Reshaping a minibinder for peptide deformylase

Target, peptide deformylase from Atribacterota: MADLNIEIYGSQVLRQKAEPVQNIDAKVKKIIQDMYDTLHEKSGLGLAANQVGILRRLVVLNNPNINEDMALINPEWKEVDTEKETGEEGCLSVPGIYSKVNRFRKIQVTAQDVQGKQLDFLADGLLARIVQHEVDHLNGILFIDRLSPTRRLVLASKLSRINSNGDNG

Starting binder, 81 residues: GLDDYDIYALLVLRDDEGEIAEFILGFDDEEEALRTREILEEIFGDDIEEFEIADDLEAFEGVDVDEDANEALRKLLAEAQ

Backbone model:
Amino acid sequence: MADLNIEIYGSQVLRQKAEPVQNIDAKVKKIIQDMYDTLHEKSGLGLAANQVGILRRLVVLNNPNINEDMALINPEWKEVDTEKETGEEGCLSVPGIYSKVNRFRKIQVTAQDVQGKQLDFLADGLLARIVQHEVDHLNGILFIDRLSPTRRLVLASKLSRINSNGDNG
Amino acid sequence: GLDDYDIYALLVLRDDEGEIAEFILGFDDEEEALRTREILEEIFGDDIEEFEIADDLEAFEGVDVDEDANEALRKLLAEAQ
Repeated sequence: MADLNIEIYGSQVLRQKAEPVQNIDAKVKKIIQDMYDTLHEKSGLGLAANQVGILRRLVVLNNPNINEDMALINPEWKEVDTEKETGEEGCLSVPGIYSKVNRFRKIQVTAQDVQGKQLDFLADGLLARIVQHEVDHLNGILFIDRLSPTRRLVLASKLSRINSNGDNG
Repeated sequence: GLDDYDIYALLVLRDDEGEIAEFILGFDDEEEALRTREILEEIFGDDIEEFEIADDLEAFEGVDVDEDANEALRKLLAEAQ
């Protein structure tokens, strides 16, 4: 079991778009297992491959509705209606920063699992928030990008300190 | 630096989580300051708690200037123009 390194705010890989997975082979399955191990070690709710320096459209999460790990390969989502919820988000890649983010409450998710099976399911509440957050990562979008202009300015100094410290300067 | 300007303004913002940020802006003249206030009102709206103009930086003595936050604000203002 390998513990992958988490990319931190300021790293360019967090701003890059991940590429679709063409073949779900042994290498992809190894990456997913390593991502699960990393997610569990860091006690996170979800993790996108971009956050571990891998530009493939892979997401792992703990599905709170069934208390199981879940891998989403090439995930996409679409809102079911226009209803949104504001809720607190944090991110392993933006340590020490938490803020409320407005997300769609219900979404339809499509993806593949590790066996190549097509997934098509309704997500709501926390699961919907996790999926939207992780798919943003695959597109180089961080949750701080969705904050108000005022909130981003309030956080600017904290964000700068994350980058300049680089975990050891 | 800030001491290179003829007009200064204190901007105080409060976000939707209740946290405050303070900024000192410098301008070449009062007309530029007032034009910038209009842009700030478009961007931040009701989040603006204070916008006070002075002709001397000493009017805002004691305000701690956060250069990272000021740079972020300058970039936002540049994009709005």

The site centres on a helical stretch of the target, where P149, T150, L153 and V154 form a largely nonpolar surface beside positively charged R151. Target S157 and S160 lie farther along, and S99 and K100 sit on a nearby strand. The binder meets R151 with acidic D15, E17 and E19, and surrounds L153 with F23, F44, L73 and L76. All structures and effects on binding here come from computation, not experiment.

Each step alters the current lead, the best design so far, and substitutions carry forward only when they improve on it.

Q: Step 1. Is the E17→I version a better binder than the starting design?

A: No, it is predicted to be poorer. In a binder loop, E17 forms a salt bridge with target R151 and hydrogen bonds to S99 and the K100 backbone. Isoleucine only rests against R151, which probably cannot repay the lost polar bonds.

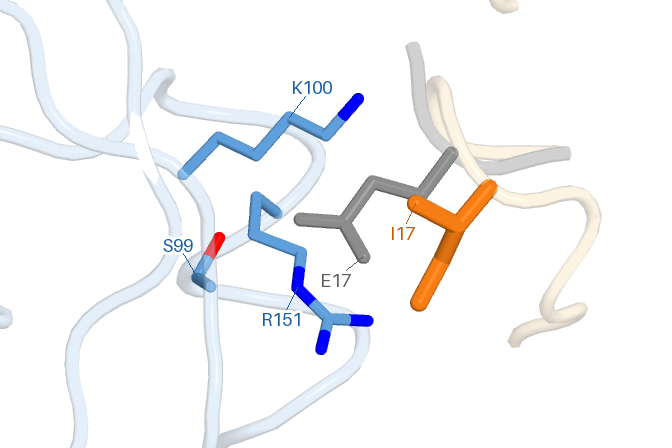
E17→I beside target S99, K100 and R151, with the old side chain gray, the new one orange and target residues blue. Dashes in these pictures mark polar contacts in a single prediction; some don't hold up in repeat predictions, and the text doesn't count them.

Q: Step 2. What would you anticipate from D15→S, E19→K and F23→A together?

A: A decline in predicted binding. These binder strand positions lose both their salt bridges to target R151 and their hold on L153. S15 only grazes the target, while K19 still meets V154. Lost charge pairing and lost bulk may both matter, but their effects cannot be separated.

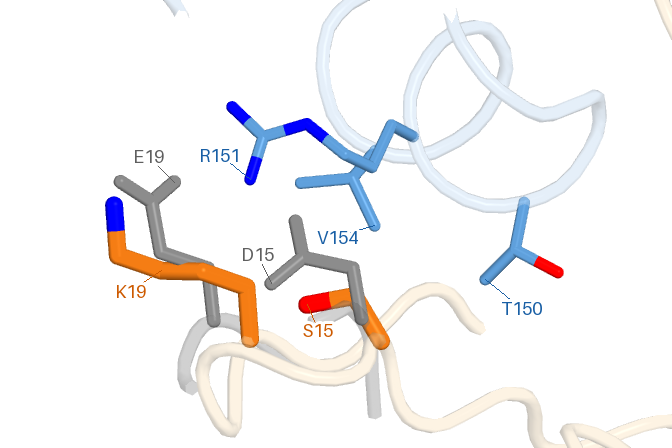
D15→S and E19→K with target T150, R151 and V154.

Q: Step 3. What is E17→Y likely to do to binding?

A: Enhance it, by prediction, and Y17 joins the current lead. Tyrosine gives up the salt bridge to target R151 and the hydrogen bond to S99, but keeps the bond to the K100 backbone and lies against all three residues. A broad ring with a polar tip may explain why it succeeds where isoleucine does not.

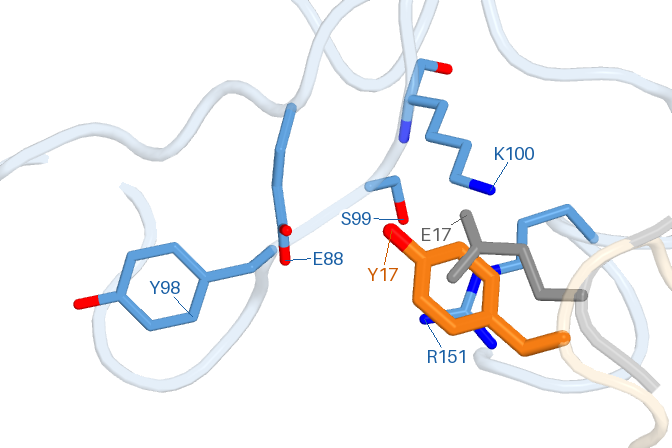
E17→Y with target E88, Y98, S99, K100 and R151.

Q: Step 4. Which way does affinity move with D15→E, F23→P and I43→T?

A: Predicted affinity moves sharply downward. The original residues touch target R151, V154, L153 and P149, but the variant cannot be placed reliably, so its contacts are unknown. Proline can disrupt a strand, making it one plausible cause.

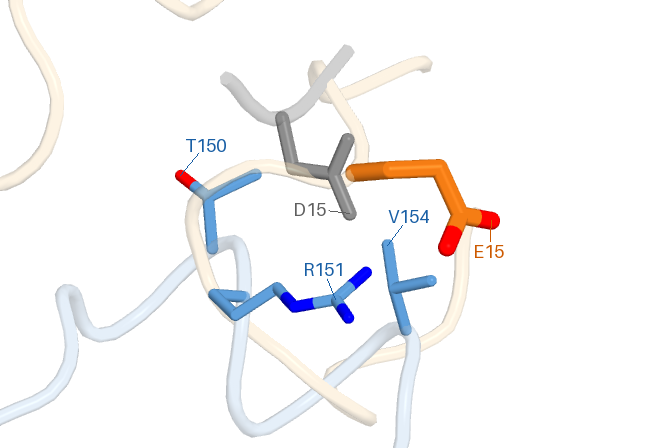
D15→E, overlaid on the earlier design's pose, with target T150, R151 and V154.

Q: Step 5. How does A72→Y fare against the current lead?

A: It fares better in the prediction, and Y72 is carried forward with Y17. On the binder's second helix, alanine scarcely reaches target L153. Tyrosine lies against both L153 and R152, and this added coverage seems to outweigh the loosened contacts of binder L13 and A21.

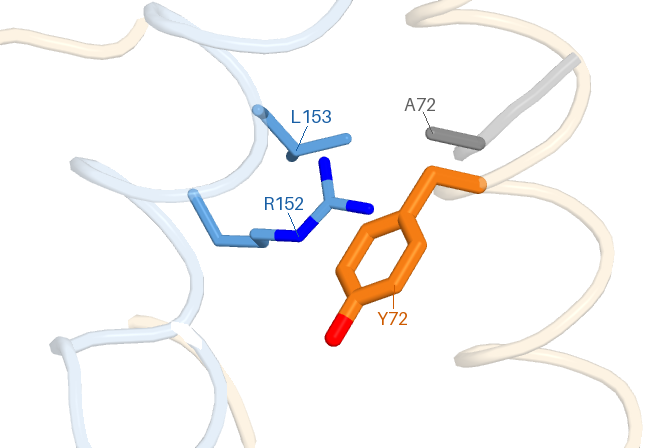
A72→Y with target R152 and L153.

Q: Step 6. Is the combination D15→K, E19→N and D68→S beneficial, detrimental or neutral?

A: Strongly detrimental, as computed. It removes both acids paired with target R151 and shortens the helix residue lying against A156 and S157. No dependable bound arrangement emerges. Lysine near R151 could be repelled, though this step does not isolate that effect.

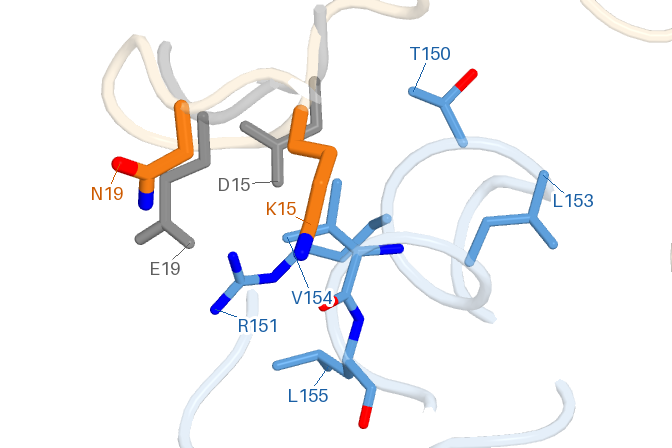
D15→K and E19→N, overlaid on the earlier design's pose, near target T150, R151 and V154.

Q: Step 7. Do D15→R, E19→Q and D66→N make a better binder than the current lead?

A: No, a far poorer one is predicted. The replaced acids supply salt bridges to target R151 and a hydrogen bond to S157, and the new contacts are too uncertain to describe. A positive charge at binder position 15 is again a suspect.

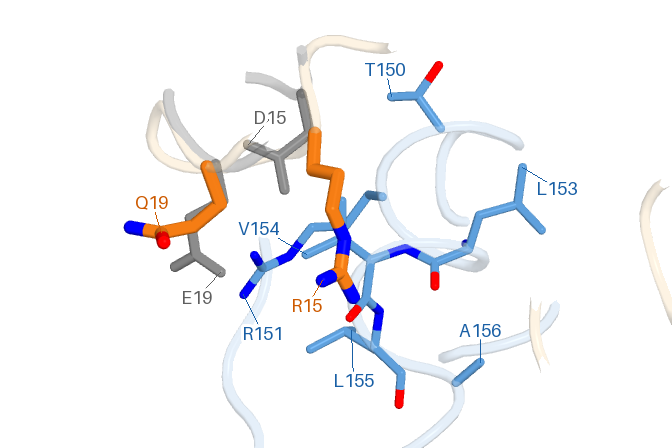
D15→R and E19→Q, overlaid on the earlier design's pose, near target T150, R151 and V154.

Q: Step 8. If you try D66→Y, what outcome do you anticipate?

A: A decline in modelled binding. Loop residue D66 hydrogen bonds to target S157. Tyrosine instead spreads over S157, S160 and R161 and bonds to R161. Elsewhere, binder E19 gains a salt bridge to target K158 and A21 meets V154, but D15, Y17 and E19 each lose some packing. The gains may come at the expense of the central fit.

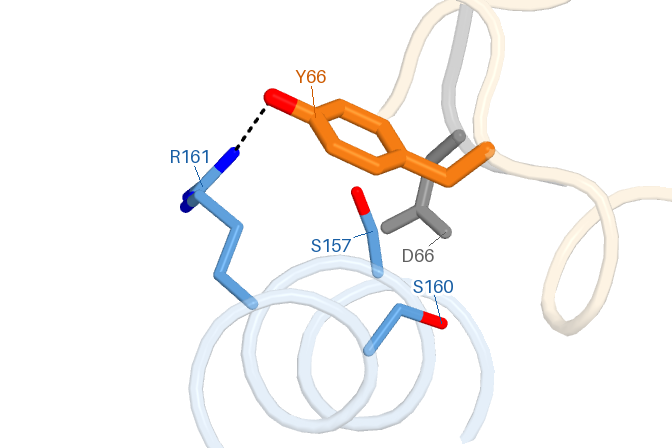
D66→Y with target S157, S160 and R161, the old binder overlaid on the new pose.

Q: Step 9. What is the reversal Y17→E likely to do?

A: Diminish predicted binding. Glutamate recovers its bonds to target R151 and S99 and keeps the one to the K100 backbone. It loses the ring's broad contact, along with a hydrogen bond that Y17 makes to target E88 in the current lead. This agrees with step 3.

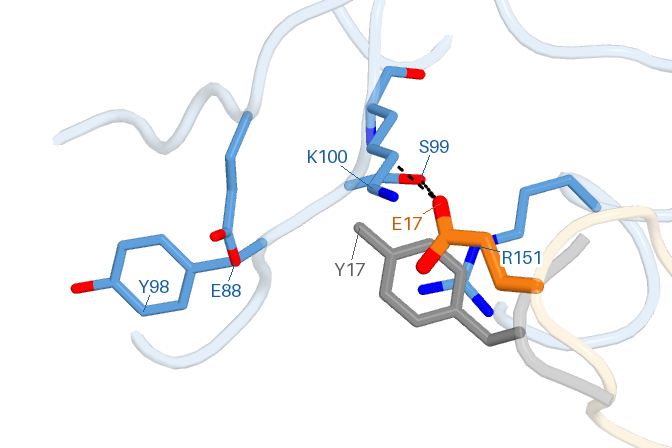
Y17→E with target E88, Y98, S99, K100 and R151.

Q: Step 10. In which direction does L13→Q move affinity?

A: Steeply downward, by prediction. On the binder's first strand, L13 only brushes target T150 and L153. Glutamine adds hydrogen bonds to S148 and T150 and touches P149, so the contacts do not explain the drop. One possibility is that leucine supports the binder's own nonpolar packing.

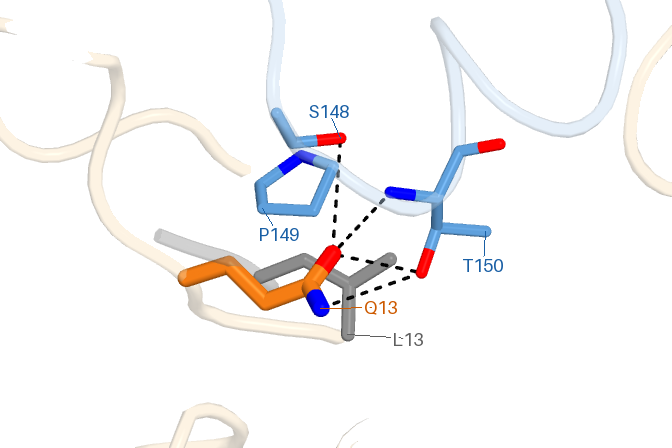
L13→Q with target S148, P149 and T150, the old binder overlaid on the new pose.

Q: Step 11. How does the E19→W variant compare with the current lead?

A: It is predicted to fare worse. Both side chains touch target V154, but tryptophan drops the salt bridge to R151 and finds no new partner. Bulk alone appears a poor trade for a polar link here.

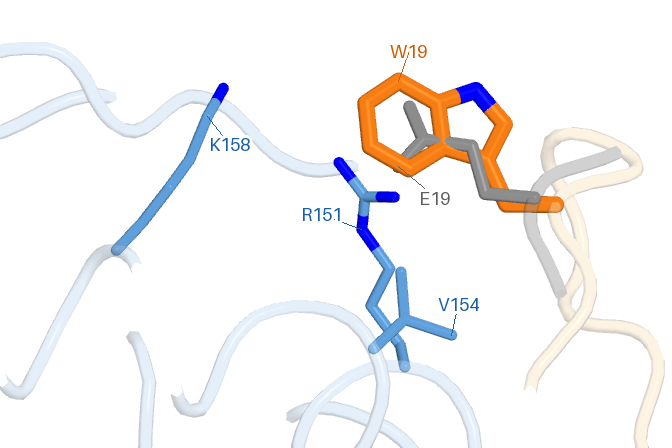
E19→W with target R151, V154 and K158.

Q: Step 12. Which label fits L13→I, D66→N and Y72→L: beneficial, detrimental or neutral?

A: Detrimental, in the prediction. I13 sits closer to target T150 and L153, and L72 still reaches R152 and L153. N66 touches S157 without the former hydrogen bond, while binder D15, Y17 and D68 lose some contact. No single substitution can take the blame.

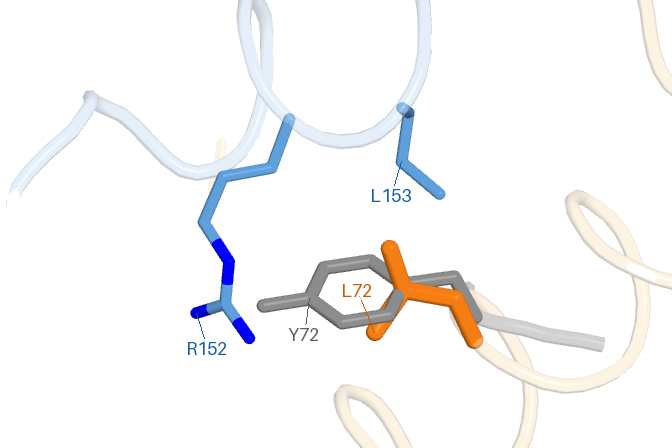
Y72→L with target R152 and L153.

Q: Step 13. Is the version with L13→I, F23→L and Y72→I a better binder?

A: No, it is computed to be much poorer. All three new side chains touch target L153, but position 72 no longer reaches R152. Binder D15 and E19 lose some packing, and the D66 bond shifts to the S157 backbone. Removing two aromatic rings may leave L153 less snugly enclosed.

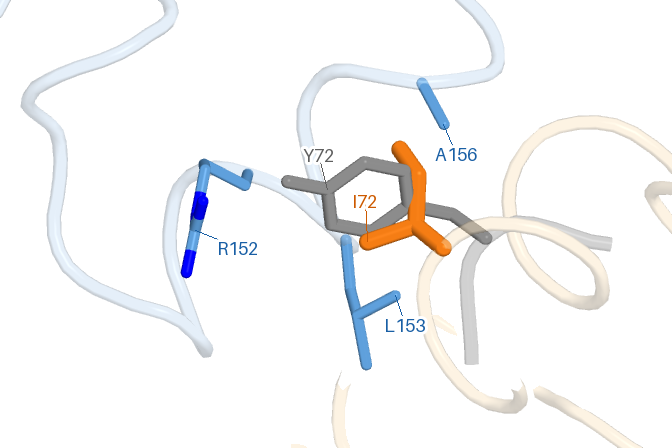
Y72→I with target R152, L153 and A156.

Q: Step 14. What would you expect from Y17→N?

A: A predicted decline. Asparagine only skims target R151, losing tyrosine's contacts with E88, S99 and K100. It can form hydrogen bonds, but is probably too short to reach these partners.

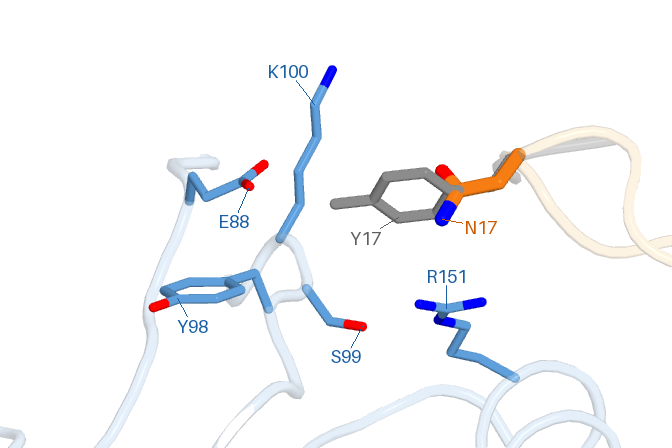
Y17→N with target E88, Y98, S99, K100 and R151.

Q: Step 15. What is the likely effect of D68→V on binding?

A: Essentially none is predicted, so the current lead keeps D68. On the second helix, valine preserves the contacts with target A156 and S157 and adds S160. The charge seems dispensable, and the extra contact brings no clear gain.

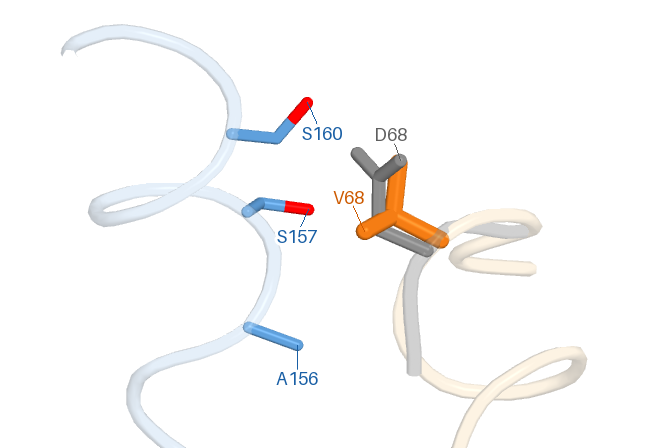
D68→V with target A156, S157 and S160.

Q: Step 16. Which way does affinity go with F23→Y?

A: Downward, as modelled. Either ring lies against target L153, while elsewhere binder A21 gains contact with V154 and D68 loses it with S157. These shifts offer no clear explanation. The added hydroxyl may be costly to bury in nonpolar surroundings.

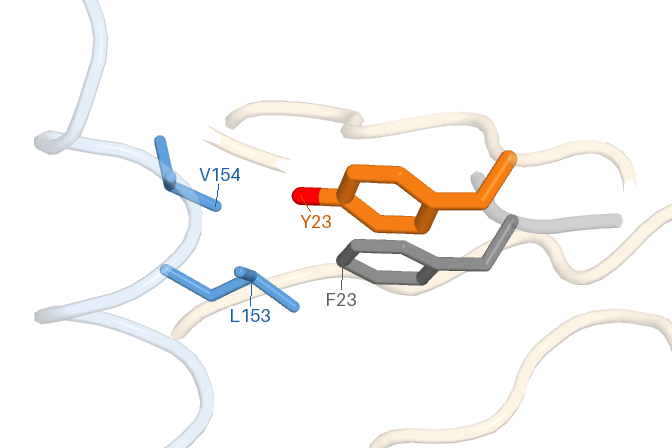
F23→Y with target L153 and V154.

Q: Step 17. How does a variant with E19→Q, A21→V and D68→V fare?

A: It fares better in the prediction, and all three substitutions enter the current lead. Q19 replaces the salt bridge to target R151 with a hydrogen bond and still touches V154. On the same strand, V21 settles against V154, which alanine hardly reaches, while V68 adds contact with S160. Since D68→V alone is neutral, the gain probably involves the strand substitutions, though neither is tested alone.

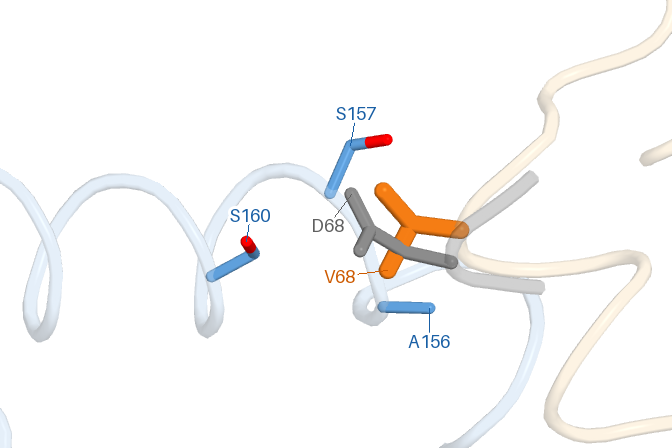
D68→V, one of this step's substitutions, with target A156, S157 and S160.

Q: Step 18. Would you call L73→K beneficial, detrimental or neutral?

A: Severely detrimental, by prediction. From the second helix, L73 presses against target L153. With lysine there is no trustworthy placement of the binder, plausibly because a charge now intrudes on a nonpolar cluster.

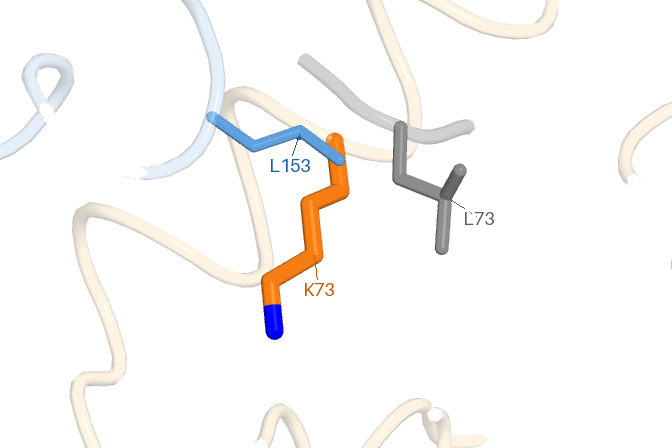
L73→K with target L153.

The best design overall comes from step 17 and carries E17→Y, E19→Q, A21→V, D68→V and A72→Y. Its interface is modelled with confidence, and it is predicted to bind far better than the start.

Final binder: GLDDYDIYALLVLRDDYGQIVEFILGFDDEEEALRTREILEEIFGDDIEEFEIADDLEAFEGVDVDEVANEYLRKLLAEAQ

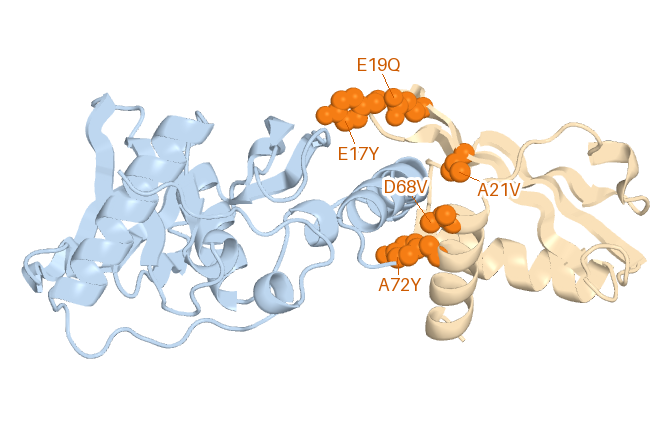
The whole final complex, with the target pale blue, the binder pale orange and side chains that differ from the start as orange spheres.

The predictions favor a nonpolar enclosure for target L153, built from binder F23, F44, L73 and a tyrosine at 72 that also reaches R152. Binder I43 and F44 cover target P149, and D47 hydrogen bonds to T150, although F44 and D47 are never varied. Valine suits binder position 21 against V154, at least in combination, and position 68 accepts valine or aspartate.

Around target R151, the favored arrangement is aspartate at binder position 15, a polar partner such as glutamine or glutamate at 19, and tyrosine at 17 reaching across to E88, S99 and K100. Every replacement of D15 fares worse, though always alongside other substitutions. At 66, aspartate bonded to target S157 is preferred to tyrosine.

The predictions argue against lysine at binder position 73, added polarity at 13 or 23, tryptophan at 19, smaller substitutes for Y17 and, less certainly, positive charge at 15. They also caution against choosing a side chain simply because it touches more of the target.